# Reading a nanobody interface on a putative acyl carrier protein

The surface this nanobody covers lies near the start of its target, a putative acyl carrier protein from Actinomycetes. It takes in one face of a helix, where charged residues give way to alanines and larger hydrophobic side chains, and the short helical and loop stretch that follows.

Target sequence: MEDRIIAIVLAHTSLGAAGTVLGNDTDLWAAGMSSVHSVNVMMAVEDEFDIEFPEELLTRATFTSVASIAAAVRSQSADVAMASA

Starting nanobody, 126 residues: QVQLVESGGGLVQAGGSLRLSCAASGNIDGLRVTGWYRQTPGSQRELVATIITGGTNYAGNTNYVDSVKGRFTISGDNAKNTVYLQMSSLKPEDTAVYYCNLNLIDSRGFTYDNYWGQGTQVTVSS

A model of the two together, with the target as the first chain:
């Protein structure tokens, strides 16, 4: 799960160009993700995992890290929880 | 080691088309993010398009900057380890050096091997 989320972040932000290793807890906002990039990441995560985030999860906190995105995805679909183990 | 070789650049009239190729040599098994970037003198490299390959069910796994949406198409040929950028309806403002970037994702330790090509010049005349 996290590797697929990392790929989405790299594809929709400039972080991929730097070759920086993104940890599970790396603060994506501090690393340079913009608000516009976060919308693209949100939509790509929804498509990848076939989910729709409820409005209460569409927050800056949810998109702070790969870990927080993964937790939000797991909360919306039990089917994807198996991929993280 | 992975090496990236861009090709397909050149001189074209406005409204014309070009197809850029980014061929990877070496072992690139795994989840990959390939991007095309472009750069004009005195500016930073700008993301143009990205594609995610090497996974299953990555439908809709492309991204484009707004200025090229509907004109450029990124695609992959996994059998040839090659990513293409089909550029159509070219404008003088598309004139730049185009660089291929590859991030090879290693699931063993959250490591990313980052590779750049040498660049290919695209010049669009009015």
């Amino acid at each position: 799960m996290e590797d697929r989320i990392i790929a989405i972040v790299l594809a929709h932000t400039s972080l991929g160009a730097a070759g920086t290793v993104l940890g599970n807890d790396t603060d994506l906002w501090a690393a340079g993700m913009s608000s516009v990039h976060s919308v693209n990441v949100m939509m790509a995560v929804e498509d990848e995992f076939d989910i729709e985030f409820p409005e209460e999860l569409l927050t800056r906190a949810t998109f702070t890290s790969v870990a927080s995105i993964a937790a939000a995805v797991r909360s919306q679909s039990a089917d994807v929880a198996m991929a993280s183990a | 080691q992975v090496q990236l070789v861009e090709s397909g650049g050149g001189l074209v009239q406005a409204g014309g088309s070009l197809r850029l190729s980014c061929a990877a040599s070496g072992n690139i098994d795994g989840l990959r993010v390939t991007g095309w970037y472009r750069q004009t003198p005195g500016s930073q490299r700008e993301l143009v398009a990205t594609i995610i390959t090497g996974g299953t069910n990555y439908a809709g796994n492309t991204n484009y900057v707004d200025s090229v949406k509907g004109r450029f198409t990124i695609s992959g040929d996994n059998a040839k380890n090659t990513v293409y950028l089909q550029m159509s309806s070219l404008k003088p403002e598309d004139t730049a050096v185009y660089y291929c970037n590859l991030n090879l994702i290693d699931s063993r330790g959250f490591t990313y091997d980052n590779y750049w090509g040498q660049g290919t010049q695209v010049t669009v005349s009015s």

Numbering runs sequentially along each chain and follows no antibody scheme. All structures and binding changes here are computed by a model, and none is measured. A script picks the substitutions, and each trial is made on and compared with the best design so far, called the reference.

Trial 1. Per the model, binding after I52K and F110Y moves sharply downward. The binder's Ile52, in CDR2, lies against Ala7, Ile8 and Ala11 of the target helix, while Phe110, in CDR3, meets the target's Glu2, Ile6 and Asn24. The variant has no reliable bound structure, so its contacts are unknown. A charged lysine on a nonpolar patch seems a likelier problem than an added hydroxyl at 110.

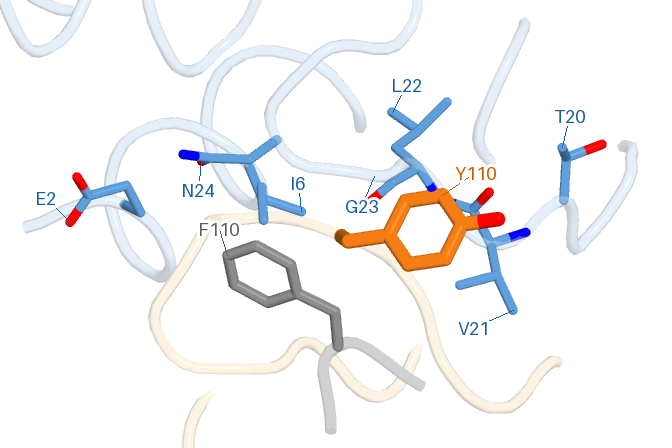
F110Y overlaid on the reference pose near target Glu2, Ile6 and Asn24, with the old side chain gray, the new one orange and target residues blue. In every panel, a dashed line is a polar contact in that particular model; the discussion ignores those that don't recur across predictions.

Trial 2. With L31A and I52V, the predicted hold on the target loosens greatly. Leu31, in CDR1, covers the target's Asp3, Arg4 and Ala7, next to the patch under Ile52. Both replacements are nonpolar but smaller, and the model cannot place the variant with confidence. Together they may leave too little side chain to reach the helix.

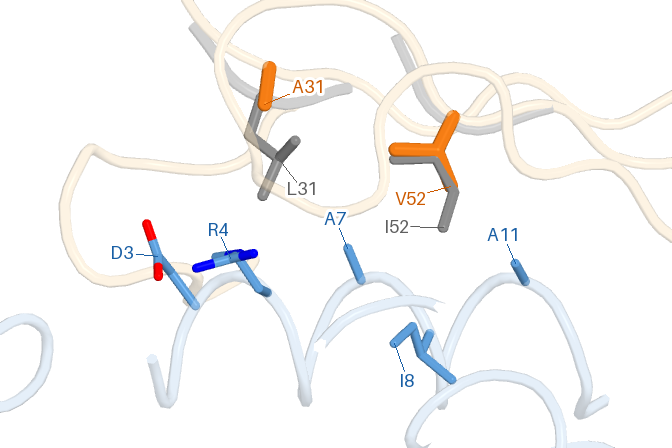
L31A and I52V overlaid on the reference pose, with target Asp3, Arg4, Ala7, Ile8 and Ala11.

Trial 3. The predicted binding verdict on I52Y and N114Q is much worse. Asn114, in CDR3, only grazes the target's Gly16 and Gly19, which makes the central position 52 the stronger suspect. A tyrosine ring may be too bulky against Ala7 and Ala11, though no dependable pose emerges to show this.

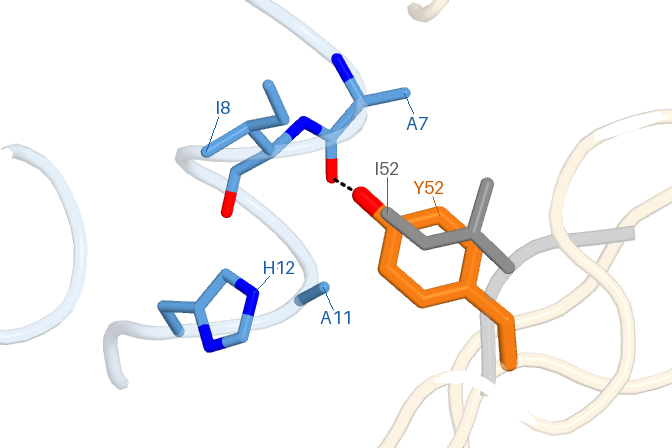
I52Y beside target Ala7, Ile8, Ala11 and His12.

Trial 4. For V33A and I52L, the computed change in binding is a large decrease. Val33, in CDR1, sits on the target's Ala7, Leu10 and Ala11, sharing both alanines with Ile52. Alanine removes bulk, while leucine keeps the size of isoleucine but moves its branch. Either could spoil a close fit, and the complex becomes too uncertain to tell which.

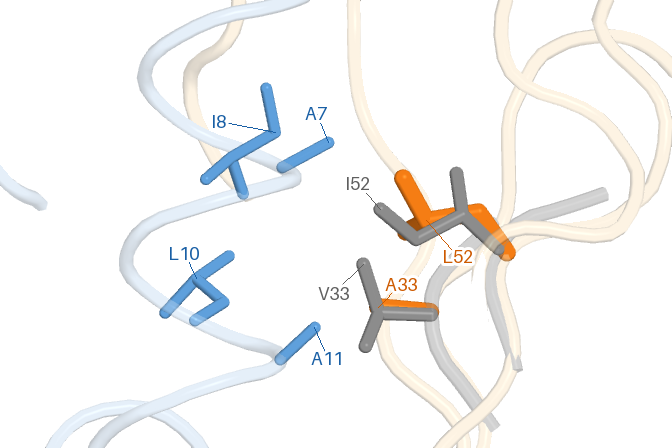
V33A and I52L overlaid on the reference pose, with target Ala7, Ile8, Leu10 and Ala11.

Trial 5. The predicted affinity of the Y58F and N103Y variant comes out ahead of the reference. In CDR2, Phe58 keeps the tyrosine's contacts with the target's Arg4 and Glu48 and adds Ile8. In CDR3, where Asn103 meets only the target's Leu10, Tyr103 also reaches Gly16 and hydrogen bonds to the backbone of Ala17. The wider coverage plausibly explains the gain, though neither substitution can claim it alone. Both carry forward into the new reference.

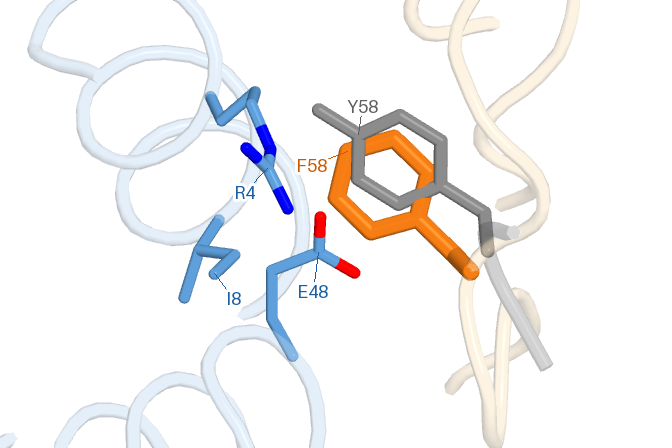
Y58F with target Arg4, Ile8 and Glu48.

Trial 6. L31H and V33W are predicted to weaken binding severely. In the reference, Leu31 touches the target's Asp3 and Ala7, and Val33 fits against Ala7, Leu10 and Ala11. The variant finds no convincing position on the target. Tryptophan probably overfills the space of a valine, and histidine brings polarity close to Ala7.

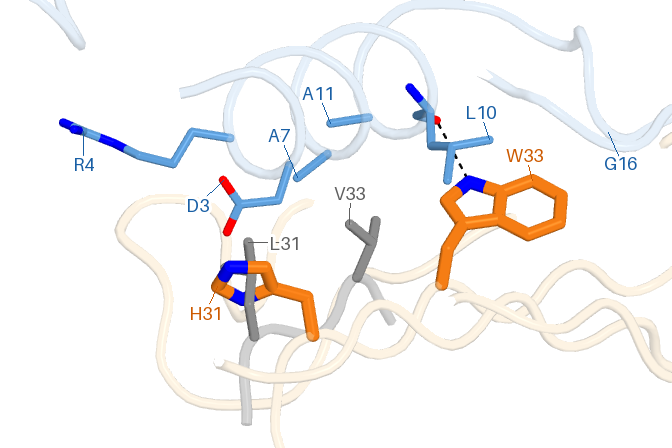
L31H and V33W among target Asp3, Arg4, Ala7, Leu10, Ala11 and Gly16.

Trial 7. Modelled binding after I52S and F58E falls steeply, and the pose is unresolved. Both of these CDR2 positions touch the target's Ile8 in the reference, and both become polar. Glutamate could in principle pair with the target's Arg4, but it would also be near Glu48. Lost hydrophobic cover is a reasonable explanation.

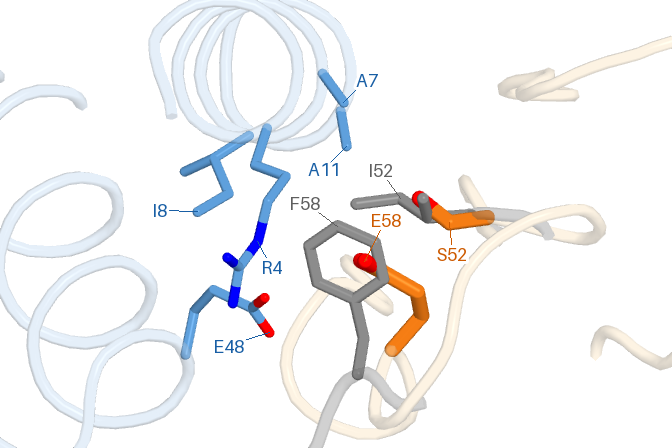
I52S and F58E overlaid on the reference pose, with target Arg4, Ala7, Ile8, Ala11 and Glu48.

Trial 8. With V33N and Y103I, the binder's computed grip slackens greatly, leaving no trustworthy complex. Both positions lie against the target's Leu10 in the reference. Asparagine would put an amide on a nonpolar surface, and isoleucine lacks the ring and hydroxyl with which Tyr103 reaches Gly16 and Ala17.

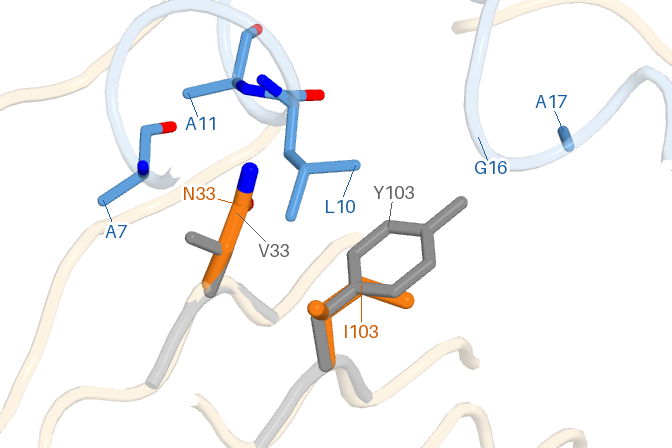
V33N and Y103I overlaid on the reference pose, with target Ala7, Leu10, Ala11, Gly16 and Ala17.

Trial 9. The model's verdict on L31P and N57D is far poorer binding. Proline would shorten the reach toward the target's Asp3 and Ala7 and could reshape CDR1. Asn57, in CDR2, only brushes the target's Glu48, but aspartate would place like charges close together. With no credible pose, both explanations stay open.

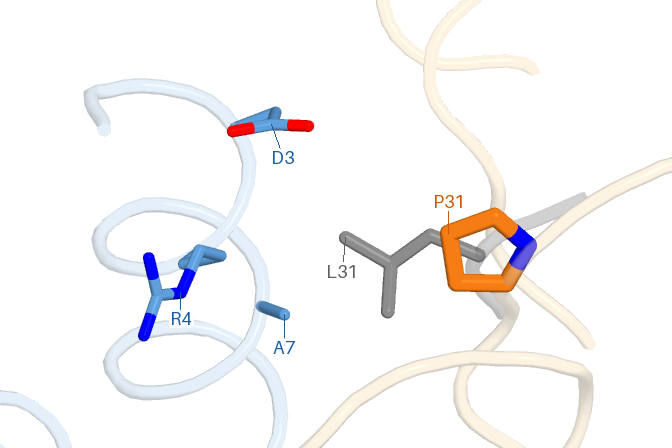
L31P overlaid on the reference pose, with target Asp3, Arg4 and Ala7.

Trial 10. For G109A and Y112Q, both in CDR3, predicted binding shows a decrease. Gly109 skims the target's Asp3 and Ile6, while Ala109 makes no lasting contact. Gln112 keeps the tyrosine's contact and backbone hydrogen bond with the target's Leu22 and picks up Val21, but gives up Ile6 and Leu10. Nearby, the binder's Tyr103 moves its hydrogen bond from the backbone of Ala17 to that of Thr20, and Phe110 leaves Asn24. The ring at 112 appears to supply packing that a hydrogen bond cannot replace.

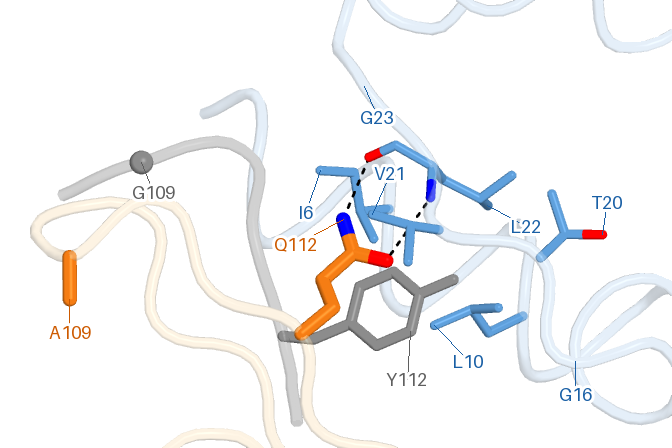
G109A and Y112Q with target Ile6, Leu10, Thr20, Val21 and Leu22.

Trial 11. In predicted affinity, the I52V and Y103R variant comes out far behind, without a settled pose. Valine trims the side chain over the target's Ala7, Ile8 and Ala11, and arginine brings a charge to uncharged Leu10, Gly16 and Ala17. I52V also features in the loss in trial 2, so arginine need not be the cause.

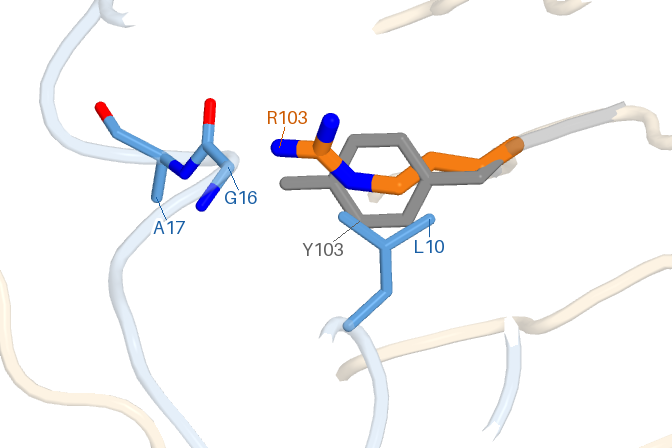
Y103R overlaid on the reference pose, with target Leu10, Gly16 and Ala17.

Trial 12. T50W and T56Q, both in CDR2, greatly weaken binding in the model. Thr50 rests on the target's Ala11 and hydrogen bonds to its backbone, whereas Thr56 is only just in reach of Arg4 and Glu48. No clear complex forms. Tryptophan would remove the bonding hydroxyl and probably crowd the helix.

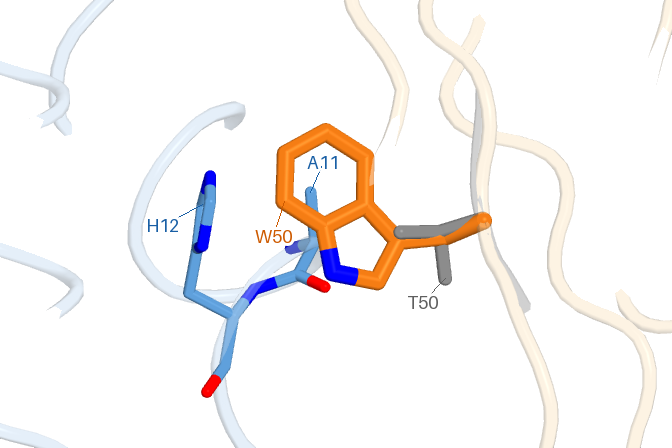
T50W overlaid on the reference pose, with target Ala11 and His12.

Trial 13. Per the model, binding after G109T and F110Y moves upward. Thr109 loses the glycine's faint touch on the target's Asp3 and Ile6. Phe110, which in this reference meets only Asn24, becomes a tyrosine lying on Glu2 and Asp3, and the binder's unchanged Ser107 now touches and hydrogen bonds to Asp3. CDR3 may be settling differently against the acidic end of the helix. The result also points to I52K as the trouble in trial 1. This variant becomes the reference.

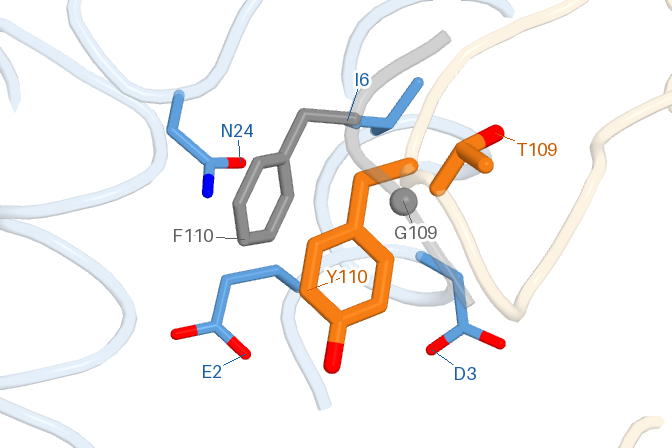
G109T and F110Y with target Glu2, Asp3, Ile6 and Asn24.

Trial 14. With V33A and N114D, the modelled hold loosens drastically and the binder's placement is uncertain. Asn114 has only a glancing contact with the target's Gly16, though aspartate does add a charge. V33A is shared with the loss in trial 4, suggesting that alanine is too small to cover Ala7, Leu10 and Ala11.

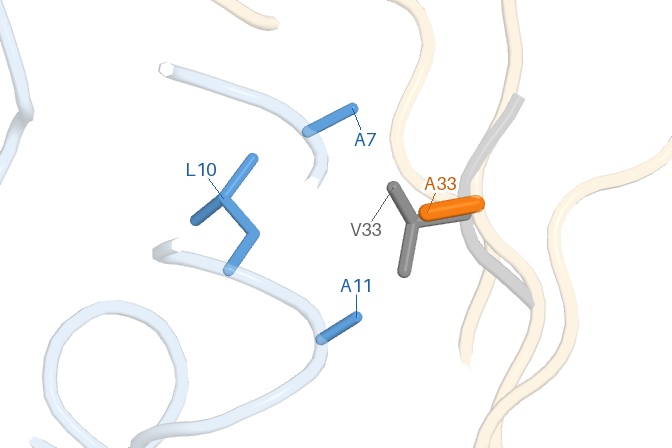
V33A overlaid on the reference pose, with target Ala7, Leu10 and Ala11.

Trial 15. The computed verdict on Y103F and Y110L is improved binding. Phe103 gives up the hydrogen bond to the target's Ala17 but packs against that residue, along with Leu10 and Gly16, so the hydroxyl appears dispensable. Leu110 keeps Glu2 and Asp3 and adds Ile6 and Asn24. Fuller nonpolar packing may account for the gain, and both substitutions join the reference.

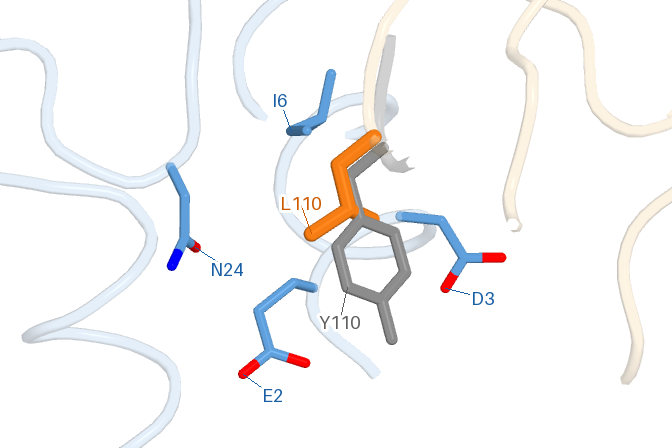
Y110L with target Glu2, Asp3, Ile6 and Asn24.

Trial 16. For T50V and S107F, the predicted change is a steep decrease, with no reliable pose. Each removes a bonding hydroxyl: Thr50's to the backbone of the target's Ala11, and Ser107's to Asp3. Valine nearly matches threonine in shape, while phenylalanine adds a large nonpolar ring beside an acid. Either lost bond, or that added bulk, could be responsible.

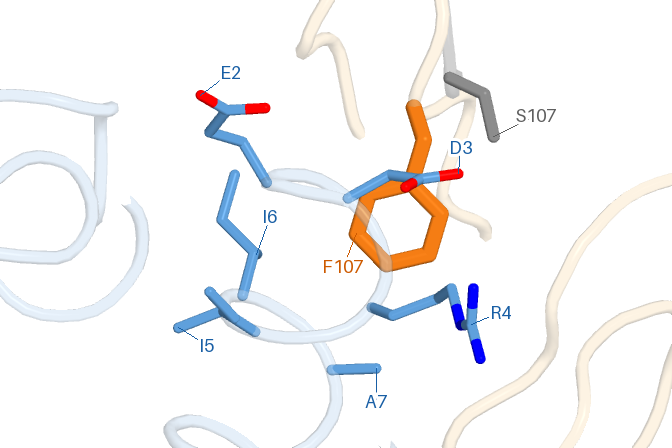
S107F overlaid on the reference pose, with target Glu2 through Ala7.

Trial 17. The expected affinity of the I52T and F58H variant comes out far behind, and the model cannot position it reliably. Phe58 has no persistent target contact in this reference, so suspicion falls mainly on position 52. Threonine branches like isoleucine, but is shorter and offers a hydroxyl to the target's nonpolar Ala7, Ile8 and Ala11.

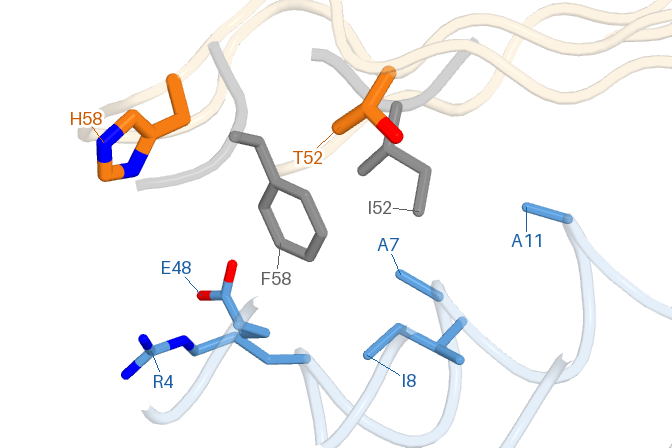
I52T and F58H overlaid on the reference pose, with target Arg4, Ala7, Ile8, Ala11 and Glu48.

Trial 18. I105V and L110K, both in CDR3, are predicted to weaken binding sharply. Valine shortens the side chain lying on the target's Ala7 and Leu10. Lysine might seem suited to Glu2 and Asp3, but Leu110 also covers hydrophobic Ile6. The variant lacks a dependable pose, so the two effects cannot be separated.

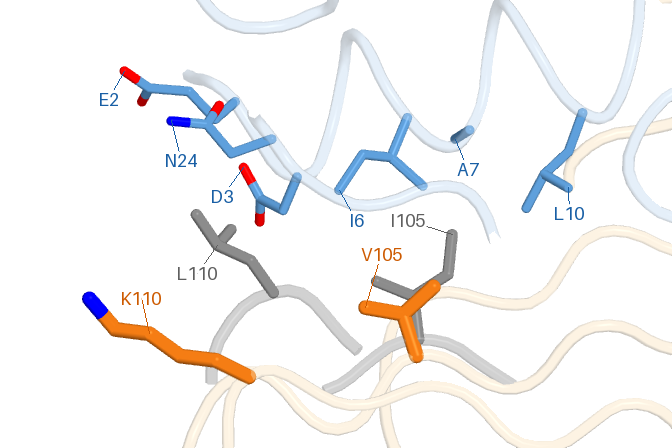
I105V and L110K overlaid on the reference pose, with target Glu2, Asp3, Ile6, Ala7, Leu10 and Asn24.

The best design overall is the one from trial 15, which differs from the start by Y58F, N103F, G109T and F110L. Its interface is modelled with confidence, and it is predicted to bind far better than the starting nanobody.

Final sequence: QVQLVESGGGLVQAGGSLRLSCAASGNIDGLRVTGWYRQTPGSQRELVATIITGGTNFAGNTNYVDSVKGRFTISGDNAKNTVYLQMSSLKPEDTAVYYCNLFLIDSRTLTYDNYWGQGTQVTVSS

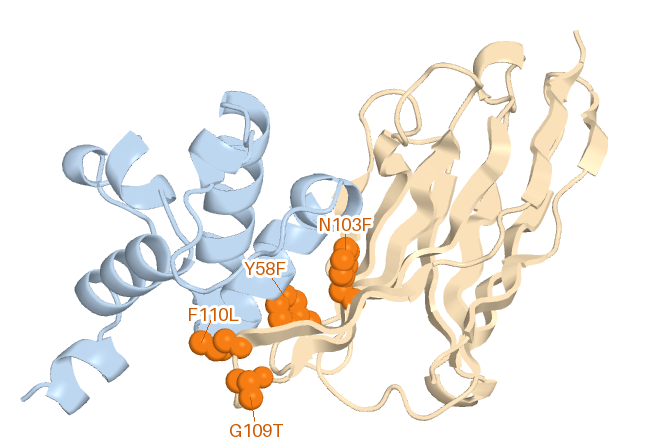
The final complex, with the target pale blue, the binder pale orange and the side chains that differ from the start as orange spheres.

The predictions favor a close, nonpolar fit over the target's Ala7, Ile8, Leu10 and Ala11, supplied by the binder's Leu31, Val33, Ile52 and Ile105. Every variant that alters one of these fares far worse, even with conservative replacements, although each carries a second substitution.

Around that core, the model prefers an aromatic ring at binder position 103 over the target's Leu10, Gly16 and Ala17, leucine at 110 reaching Ile6, and tyrosine at 112 spanning Ile6, Leu10 and Leu22. Small hydroxyl side chains suit positions 50 and 107, where they bond to the Ala11 backbone and to Asp3. The binder's framework contributes too, with Asn61 and Asn63 at the target's His12, and Tyr37 and Trp116 on Ala17, though none of these is varied. Phe58 and Thr109 arrive in improved variants but end without steady target contacts, so their own value is unclear.

For this target, the predictions argue against shrinking the core side chains, forcing large rings against the helix alanines, placing charged or polar groups on the hydrophobic patch, and giving up the hydroxyls at 50 and 107.